# Minibinder variants against nodulation protein L

The target is bacterial nodulation protein L.

Target sequence: MENCRKTERERMTNGESFFTNDPQLMEDKKNARILCSRFNSSPEDESLRKALLKQLFGHCGERIAIKPPFHCDYGYNIFAGDDLFINFDCVFLDAAPIRIGEHCMIGPKTCIYAIGHPLDAESRREKIGIPKPVTIGDNVWIGGGVTILPGVSIGDGTVIAAASVVTKSFPDHVVIAGNPAKIIKNIEE

Starting binder: GLERIFEKLYRLFDKAKKMTEEEFNKEVEEAKQAVRENATPDNKRMAEILYIMIGDGEDYYENR

Structure prediction before any mutation:
């Protein structure tokens, strides 16, 4: 019984409701903030920025270009494949895994939320977070100003038009647009 | 319609890293022209989104 007790990090990672003010998680966020701050203050040092991303992300593939500033909660729940471009001012709230495939492009000011909060006011006062992973496939193009909500999966080769709010999952090889985002075209393979 | 231009942009930027600057700029200008030729008062917002996406792709190419 004693050895089965879950930490808040384990609850978060398992997709369970967790207390966002847990001391261990707060220390994790402090560490991510420090790495992001160093990354964001080093615009002219690409080698340093790449090294910092490897320290920050749970997995960081090759040929990753992220234009600062970049912000995330933990970093270690971000798993990025090769050949990724992320433009300015993106924010990944990675309480649950955010997985991004190969050959992806993400426009500026795009937010990926892998965490929500309860609708119940008392639970919010208790600092409860609800983690839900986000998965982005290969060859996905996400425009600027996009919002991706918790628990969303985006299939390979899909295009998300700028300014979209993605409230549900979408399959491979479609163009989605709007708020809420809807399929506006199929992409032929 | 303007929706077809999203697919053209997807294919352009999928191959962009292997293109010379001259080839890329030519394709980008063709995409911009396609938006201008197909834009109407009724689809103005979609045209604006396509121009934003083209700009995002140009930033991607410059950082290749």
């Amino acid at each position: 019984m004693e050895n089965c007790r879950k930490t808040e990090r384990e609850r978060m990672t398992n997709g369970e409701s967790f207390f966002t003010n847990d001391p261990q998680l707060m220390e994790d966020k402090k560490n991510a903030r420090i790495l992001c701050s160093r990354f964001n203050s080093s615009p002219e040092d690409e080698s340093l920025r790449k090294a910092l991303l490897k320290q920050l992300f749970g997995h960081c593939g090759e040929r990753i270009a992220i234009k600062p500033p970049f912000h995330c909660d933990y970093g270690y729940n971000i798993f990025a494949g090769d050949d990724l471009f992320i433009n300015f001012d993106c924010v990944f709230l990675d309480a649950a895994p955010i997985r991004i495939g190969e050959h992806c492009m993400i426009g500026p000011k795009t937010c990926i939320y892998a965490i929500g909060h309860p609708l119940d006011a008392e639970s919010r006062r208790e600092k409860i977070g609800i983690p839900k992973p986000v998965t982005i496939g290969d060859n996905v193009w996400i425009g600027g100003g996009v919002t991706i909500l918790p628990g969303v999966s985006i299939g390979d080769g899909t295009v998300i038009a700028a300014a979209s709010v993605v409230t549900k999952s979408f399959p491979d090889h479609v163009v989605i647009a709007g708020n809420p985002a809807k399929i506006i075209k199929n992409i032929e393979e | 319609g303007l929706e077809r231009i999203f697919e053209k942009l997807y294919r352009l930027f999928d191959k962009a890293k292997k293109m010379t600057e001259e080839e890329f700029n030519k394709e980008v200008e063709e995409a911009k022209q396609a938006v201008r030729e197909n834009a109407t008062p009724d689809n103005k917002r979609m045209a604006e989104i396509l121009y934003i996406m083209i700009g995002d792709g140009e930033d991607y190419y410059e950082n290749r």

Every structure and outcome here is a computed prediction, not a measurement.

## Round 1

Problem: Binder Asp56, in helix 3, hydrogen-bonds to the backbone of target Gly144. How would D56L change the predicted interaction?

Solution: It likely wouldn't change it, so the starting design remains the baseline. Leu56 trades the hydrogen bond for contact with target Pro108 and Gly143. Binder Asp59 gains a salt bridge to target Lys67, while binder Ile52 leaves target Ala162. These changes may cancel.

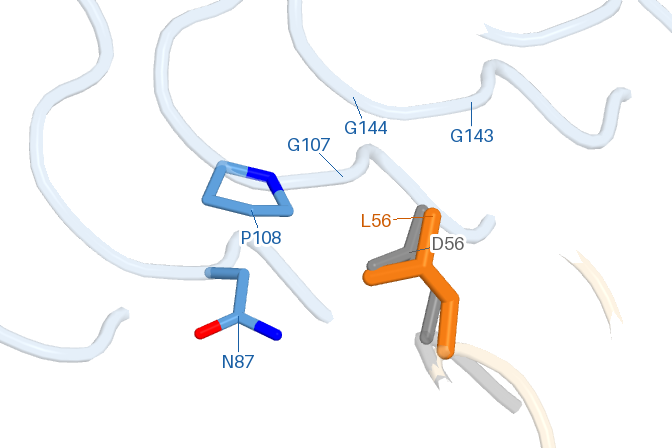
D56L, with the old side chain gray, the new one orange, and target residues including Pro108, Gly143 and Gly144 blue. Dashes in these pictures mark polar contacts in a single prediction; the text follows the consensus of the predictions, so the two can differ.

## Round 2

Problem: In binder helix 1, Glu3 touches target Lys185 and Arg11 hydrogen-bonds to the target's Glu188 backbone. In helix 3, Met53 meets target Trp141, Gly143, Ala161 and Ala162. Is E3P/R11Y/M53Y predicted to make a stronger partner than the baseline?

Solution: No, a far weaker one, with no reliable placement on the target. Proline might disturb the helix, or tyrosine crowd the Met53 site, but no single substitution can be blamed.

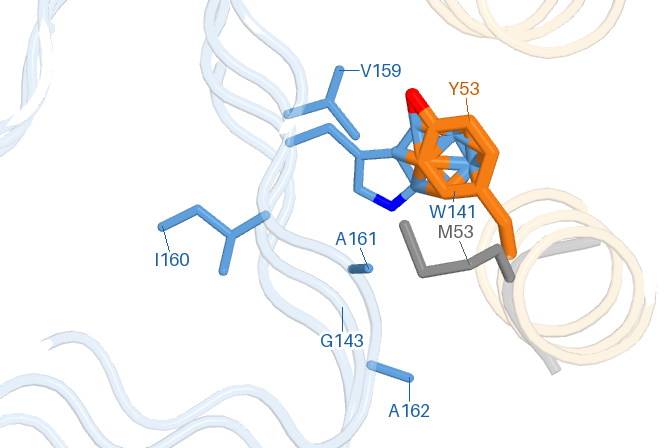
M53Y beside target Trp141, Gly143, Ala161 and Ala162.

## Round 3

Problem: Binder Glu3 touches target Lys185, binder Lys17 forms a salt bridge with target Asp83, and binder Asp59 hydrogen-bonds to target Asn87. With E3V/K17R/D59W, is predicted binding increased, decreased or unchanged?

Solution: Greatly decreased. The modelled complex is too uncertain to show why, though lost polar contacts or tryptophan's bulk could contribute.

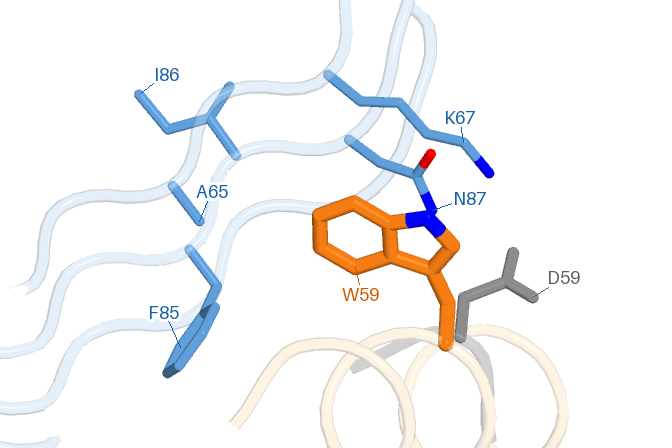
D59W beside target Lys67, Phe85 and Asn87.

## Round 4

Problem: Binder Gly57, in helix 3, only grazes target Met105. What happens to binding when the binder carries G57L?

Solution: Predicted binding improves greatly, and this variant becomes the baseline. Leu57 rests against target Trp141. Binder Phe13 gains contact with target Asn139 and Val140, and binder Asp14 hydrogen-bonds to that asparagine, although binder Ile52 leaves target Ala162. Leucine probably fills a gap beside the tryptophan and may also steady the helix, which glycine does poorly.

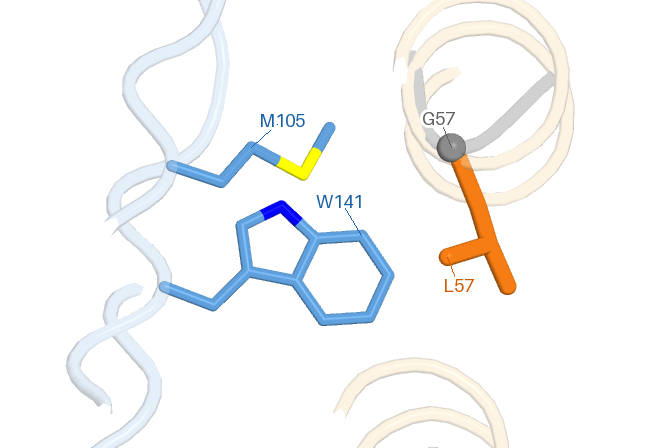
G57L beside target Met105 and Trp141.

## Round 5

Problem: Binder Met53 now lies against target Trp141 and Ala161. What happens to affinity when M53S is introduced?

Solution: Predicted affinity falls sharply. Ser53 keeps the tryptophan contact but misses the alanine. Binder Ile52 regains target Ala162, while binder Asp59 loses target Phe85. Serine is probably too short and polar to cover this hydrophobic patch.

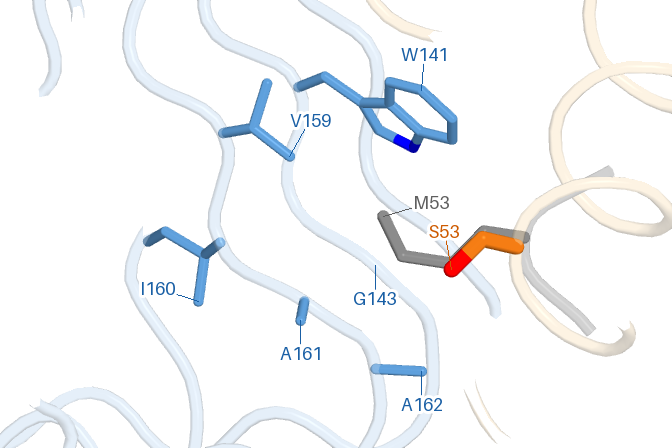
M53S near target Trp141, Ala161 and Ala162.

## Round 6

Problem: Binder Arg4, in helix 1, makes only marginal contact with target Lys185. How would R4Q change the modelled interaction?

Solution: It would stay about the same, and the baseline stands. Gln4 is just as peripheral, and binder Glu3 loses contact with target Ile184. Neither arginine nor glutamine seems to contribute much here.

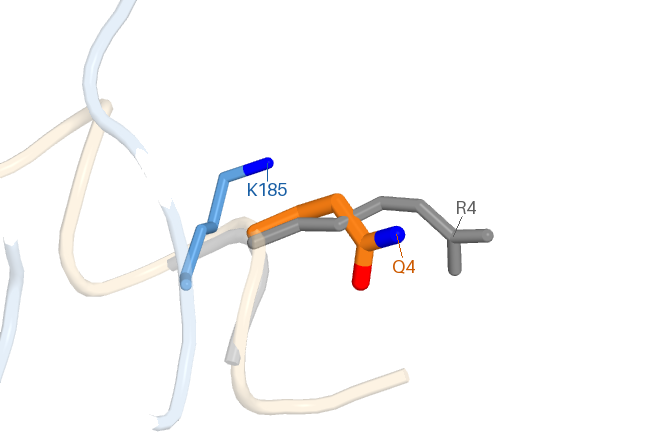
R4Q near target Lys185.

## Round 7

Problem: Binder Phe6, in helix 1, nestles against target Ala161, Val175 and Ile184. Does F6Q give the target a stronger predicted partner?

Solution: No, a much weaker one, for which no dependable binding arrangement emerges. The ring probably anchors the helix on a nonpolar patch that suits glutamine's amide poorly.

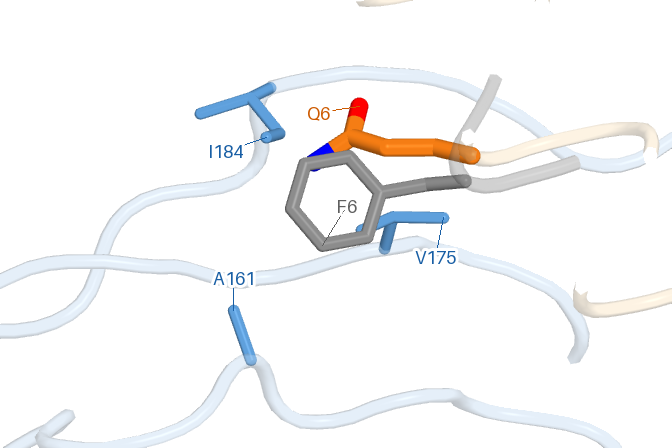
F6Q beside target Ala161, Val175 and Ile184.

## Round 8

Problem: Binder Phe13, in helix 1, covers target Met105, Asn139, Val140 and Trp141. Classify predicted binding with F13V as increased, decreased or unchanged.

Solution: Decreased, by a wide margin. Val13 reaches only target Met105 and Trp141, and binder Asp14 loses its hydrogen bond to target Asn139. Binder Ile49 and Ile52 pick up target Ala161 and Ala162, respectively, but this apparently cannot replace the broad aromatic ring.

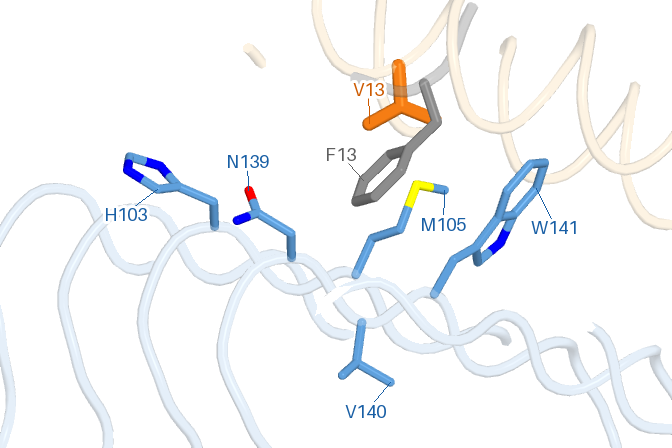
F13V beside target Met105, Asn139, Val140 and Trp141.

## Round 9

Problem: Binder Arg11 hydrogen-bonds to the target's Glu188 backbone, and binder Asp14 to target Asn139. Gln33, in binder helix 2, has no lasting target contact. What happens to binding with R11K/D14M/Q33K?

Solution: Predicted binding stays about level, so the baseline is kept. Lys11 only brushes target Glu188, Met14 leans on target Asn139, and Lys33 remains uninvolved. Binder Tyr10 gains a hydrogen bond to the target's Asn139 backbone, while binder Phe13 loses target Asn139 and Val140. Gains and losses may balance.

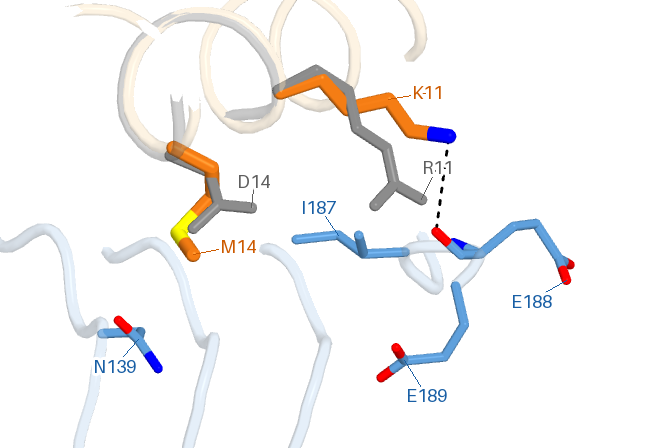
R11K/D14M near target Asn139 and Glu188.

## Round 10

Problem: Binder Ile49, in helix 3, touches target Ala162. What happens to affinity when I49W is introduced?

Solution: Predicted affinity falls. Trp49 contacts target Ala177 and Gly178 instead, leaving target Ala162 to binder Ile52. The large ring may fit poorly in the space isoleucine occupies.

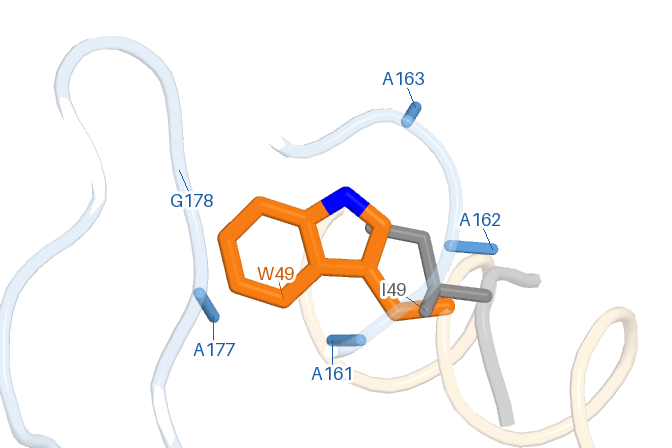
I49W near target Ala162, Ala177 and Gly178.

## Round 11

Problem: Binder Arg4 grazes target Lys185, and binder Asp14 hydrogen-bonds to target Asn139. Binder Asp59 touches target Phe85 and hydrogen-bonds to target Asn87. How would R4D/D14L/D59V change the interaction?

Solution: It is predicted to strengthen it, and all three substitutions join the baseline. Asp4 forms a salt bridge with target Lys185. Leu14 and Val59 give up the hydrogen bonds and lie against target Asn139 and Phe85, respectively. Charge pairing and nonpolar contact could both help, but their shares cannot be separated.

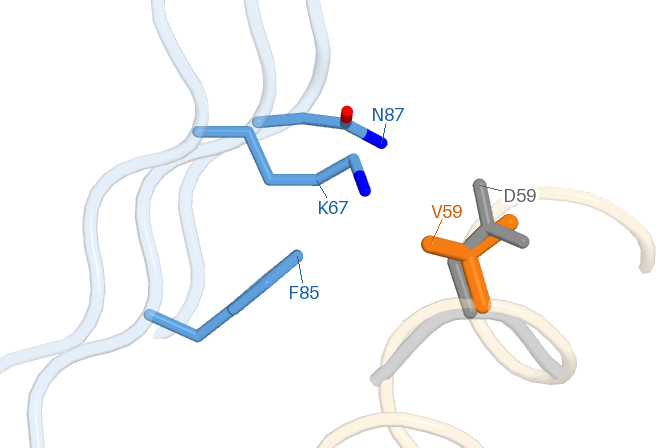
D59V beside target Lys67, Phe85 and Asn87.

## Round 12

Problem: Binder Leu14 touches target Asn139, binder Met53 spans target Trp141 and Ala161, and binder Asn63 meets target Phe85. Is L14F/M53V/N63S expected to make a stronger partner?

Solution: No, a far weaker one, whose position on the target is uncertain. Shortening Met53 is a plausible cause, given round 5, but the other substitutions may also matter.

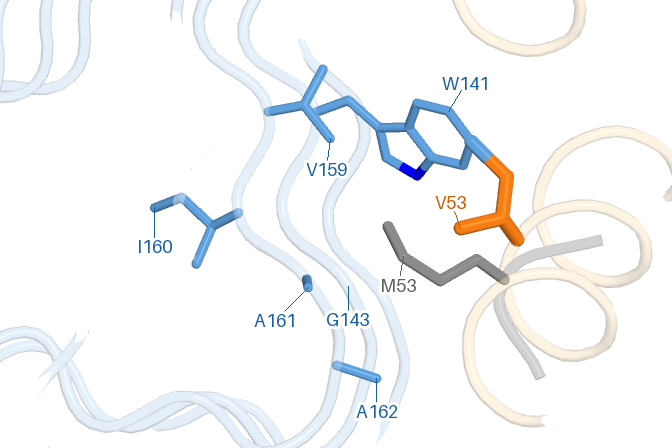
M53V near target Trp141, Ala161 and Ala162.

## Round 13

Problem: Binder Asp56 still hydrogen-bonds to the backbone of target Gly144. Classify the predicted effect of D56E on binding as increased, decreased or unchanged.

Solution: Increased, and D56E enters the baseline. Glu56 keeps that bond, adds another to target Trp141, and lies against target Pro108 and Gly143. Binder Met53 also gains target Ala162. Leucine reaches the same proline and glycine without benefit in round 1, so the advantage probably comes from combining reach with hydrogen bonding.

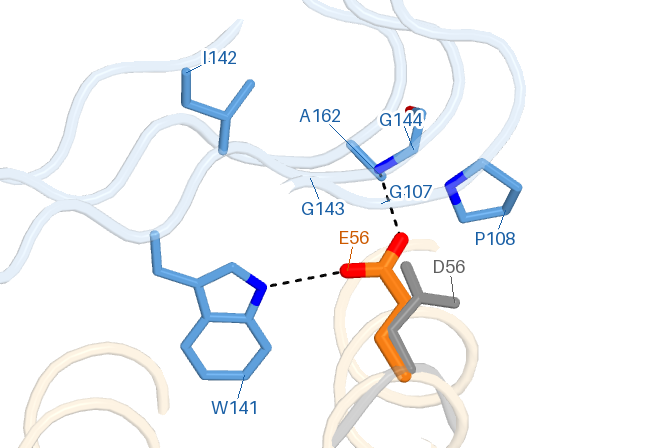
D56E beside target Pro108, Trp141, Gly143 and Gly144.

## Round 14

Problem: Binder Glu3 touches target Ile184 and Lys185. Binder Glu7 forms a salt bridge with that lysine, touches target Ile187 and hydrogen-bonds to the target's Glu188 backbone. Binder Glu56 has the contacts just described. What happens to binding with E3D/E7Y/E56I?

Solution: Predicted binding deteriorates severely. Asp3 retains only target Lys185, and Tyr7 only target Ile187. Ile56 still meets target Pro108 and Gly143 but loses the hydrogen bonds. Binder Tyr10 gains a hydrogen bond to the target's Asn139 backbone, while binder Val59 leaves target Phe85. The combined loss of polar contacts is the likely cause.

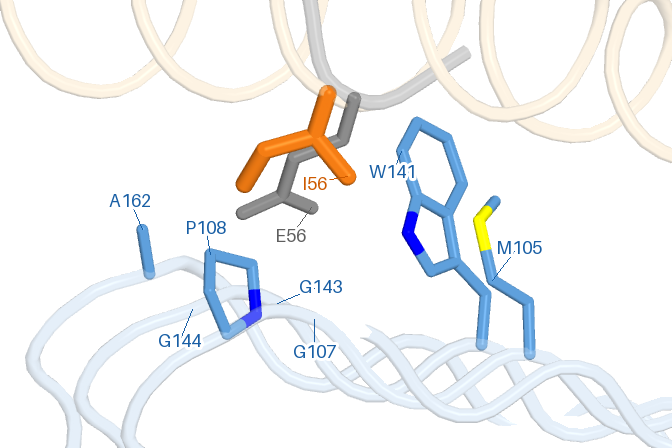
E56I beside target Pro108, Trp141, Gly143 and Gly144.

## Round 15

Problem: Binder Phe13 now contacts target Cys104, Met105, Asn139, Val140 and Trp141. What happens to affinity when F13I is introduced?

Solution: Predicted affinity falls steeply. Like valine in round 8, Ile13 keeps only target Met105 and Trp141. Hydrophobicity alone seems insufficient without the ring's reach and flat shape.

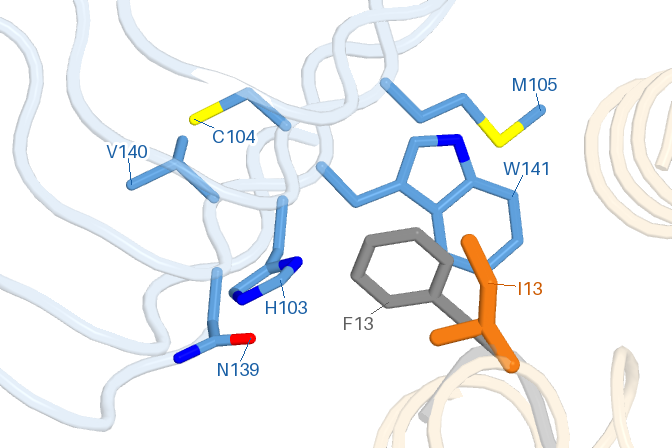
F13I beside target Cys104, Met105, Asn139, Val140 and Trp141.

## What the predictions favor

The best design carries R4D/D14L/D56E/G57L/D59V and is predicted to bind far better than the start, with a confidently modelled interface.

Final binder: GLEDIFEKLYRLFLKAKKMTEEEFNKEVEEAKQAVRENATPDNKRMAEILYIMIGELEVYYENR

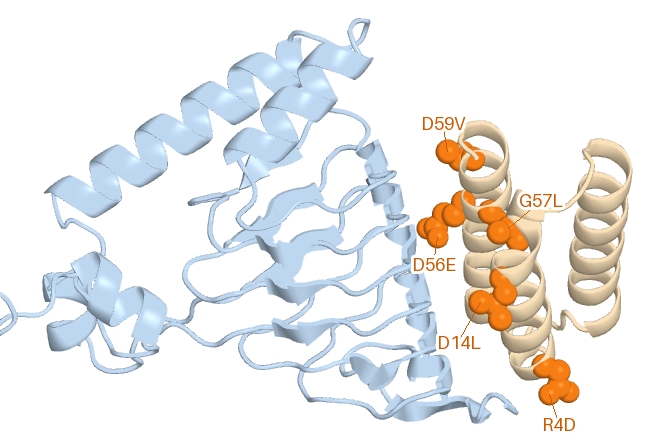
The final complex, with the target pale blue, the binder pale orange, and side chains that differ from the start as orange spheres.

The predictions favor a hydrophobic face formed by binder helices 1 and 3. An aromatic Phe13, a long Met53 and a nonpolar Leu57 gather around target Trp141, while binder Phe6 covers target Ala161, Val175 and Ile184. At binder position 56, glutamate offers both reach and hydrogen bonding.

The favored design also places acidic binder residues 4 and 7 near target Lys185 and has aliphatic side chains at binder positions 14 and 59, though support for these comes only from combined substitutions. On the binder, the predictions argue against glutamine at 6, smaller branched side chains at 13, tryptophan's bulk at 49, a short polar residue at 53 and glycine at 57.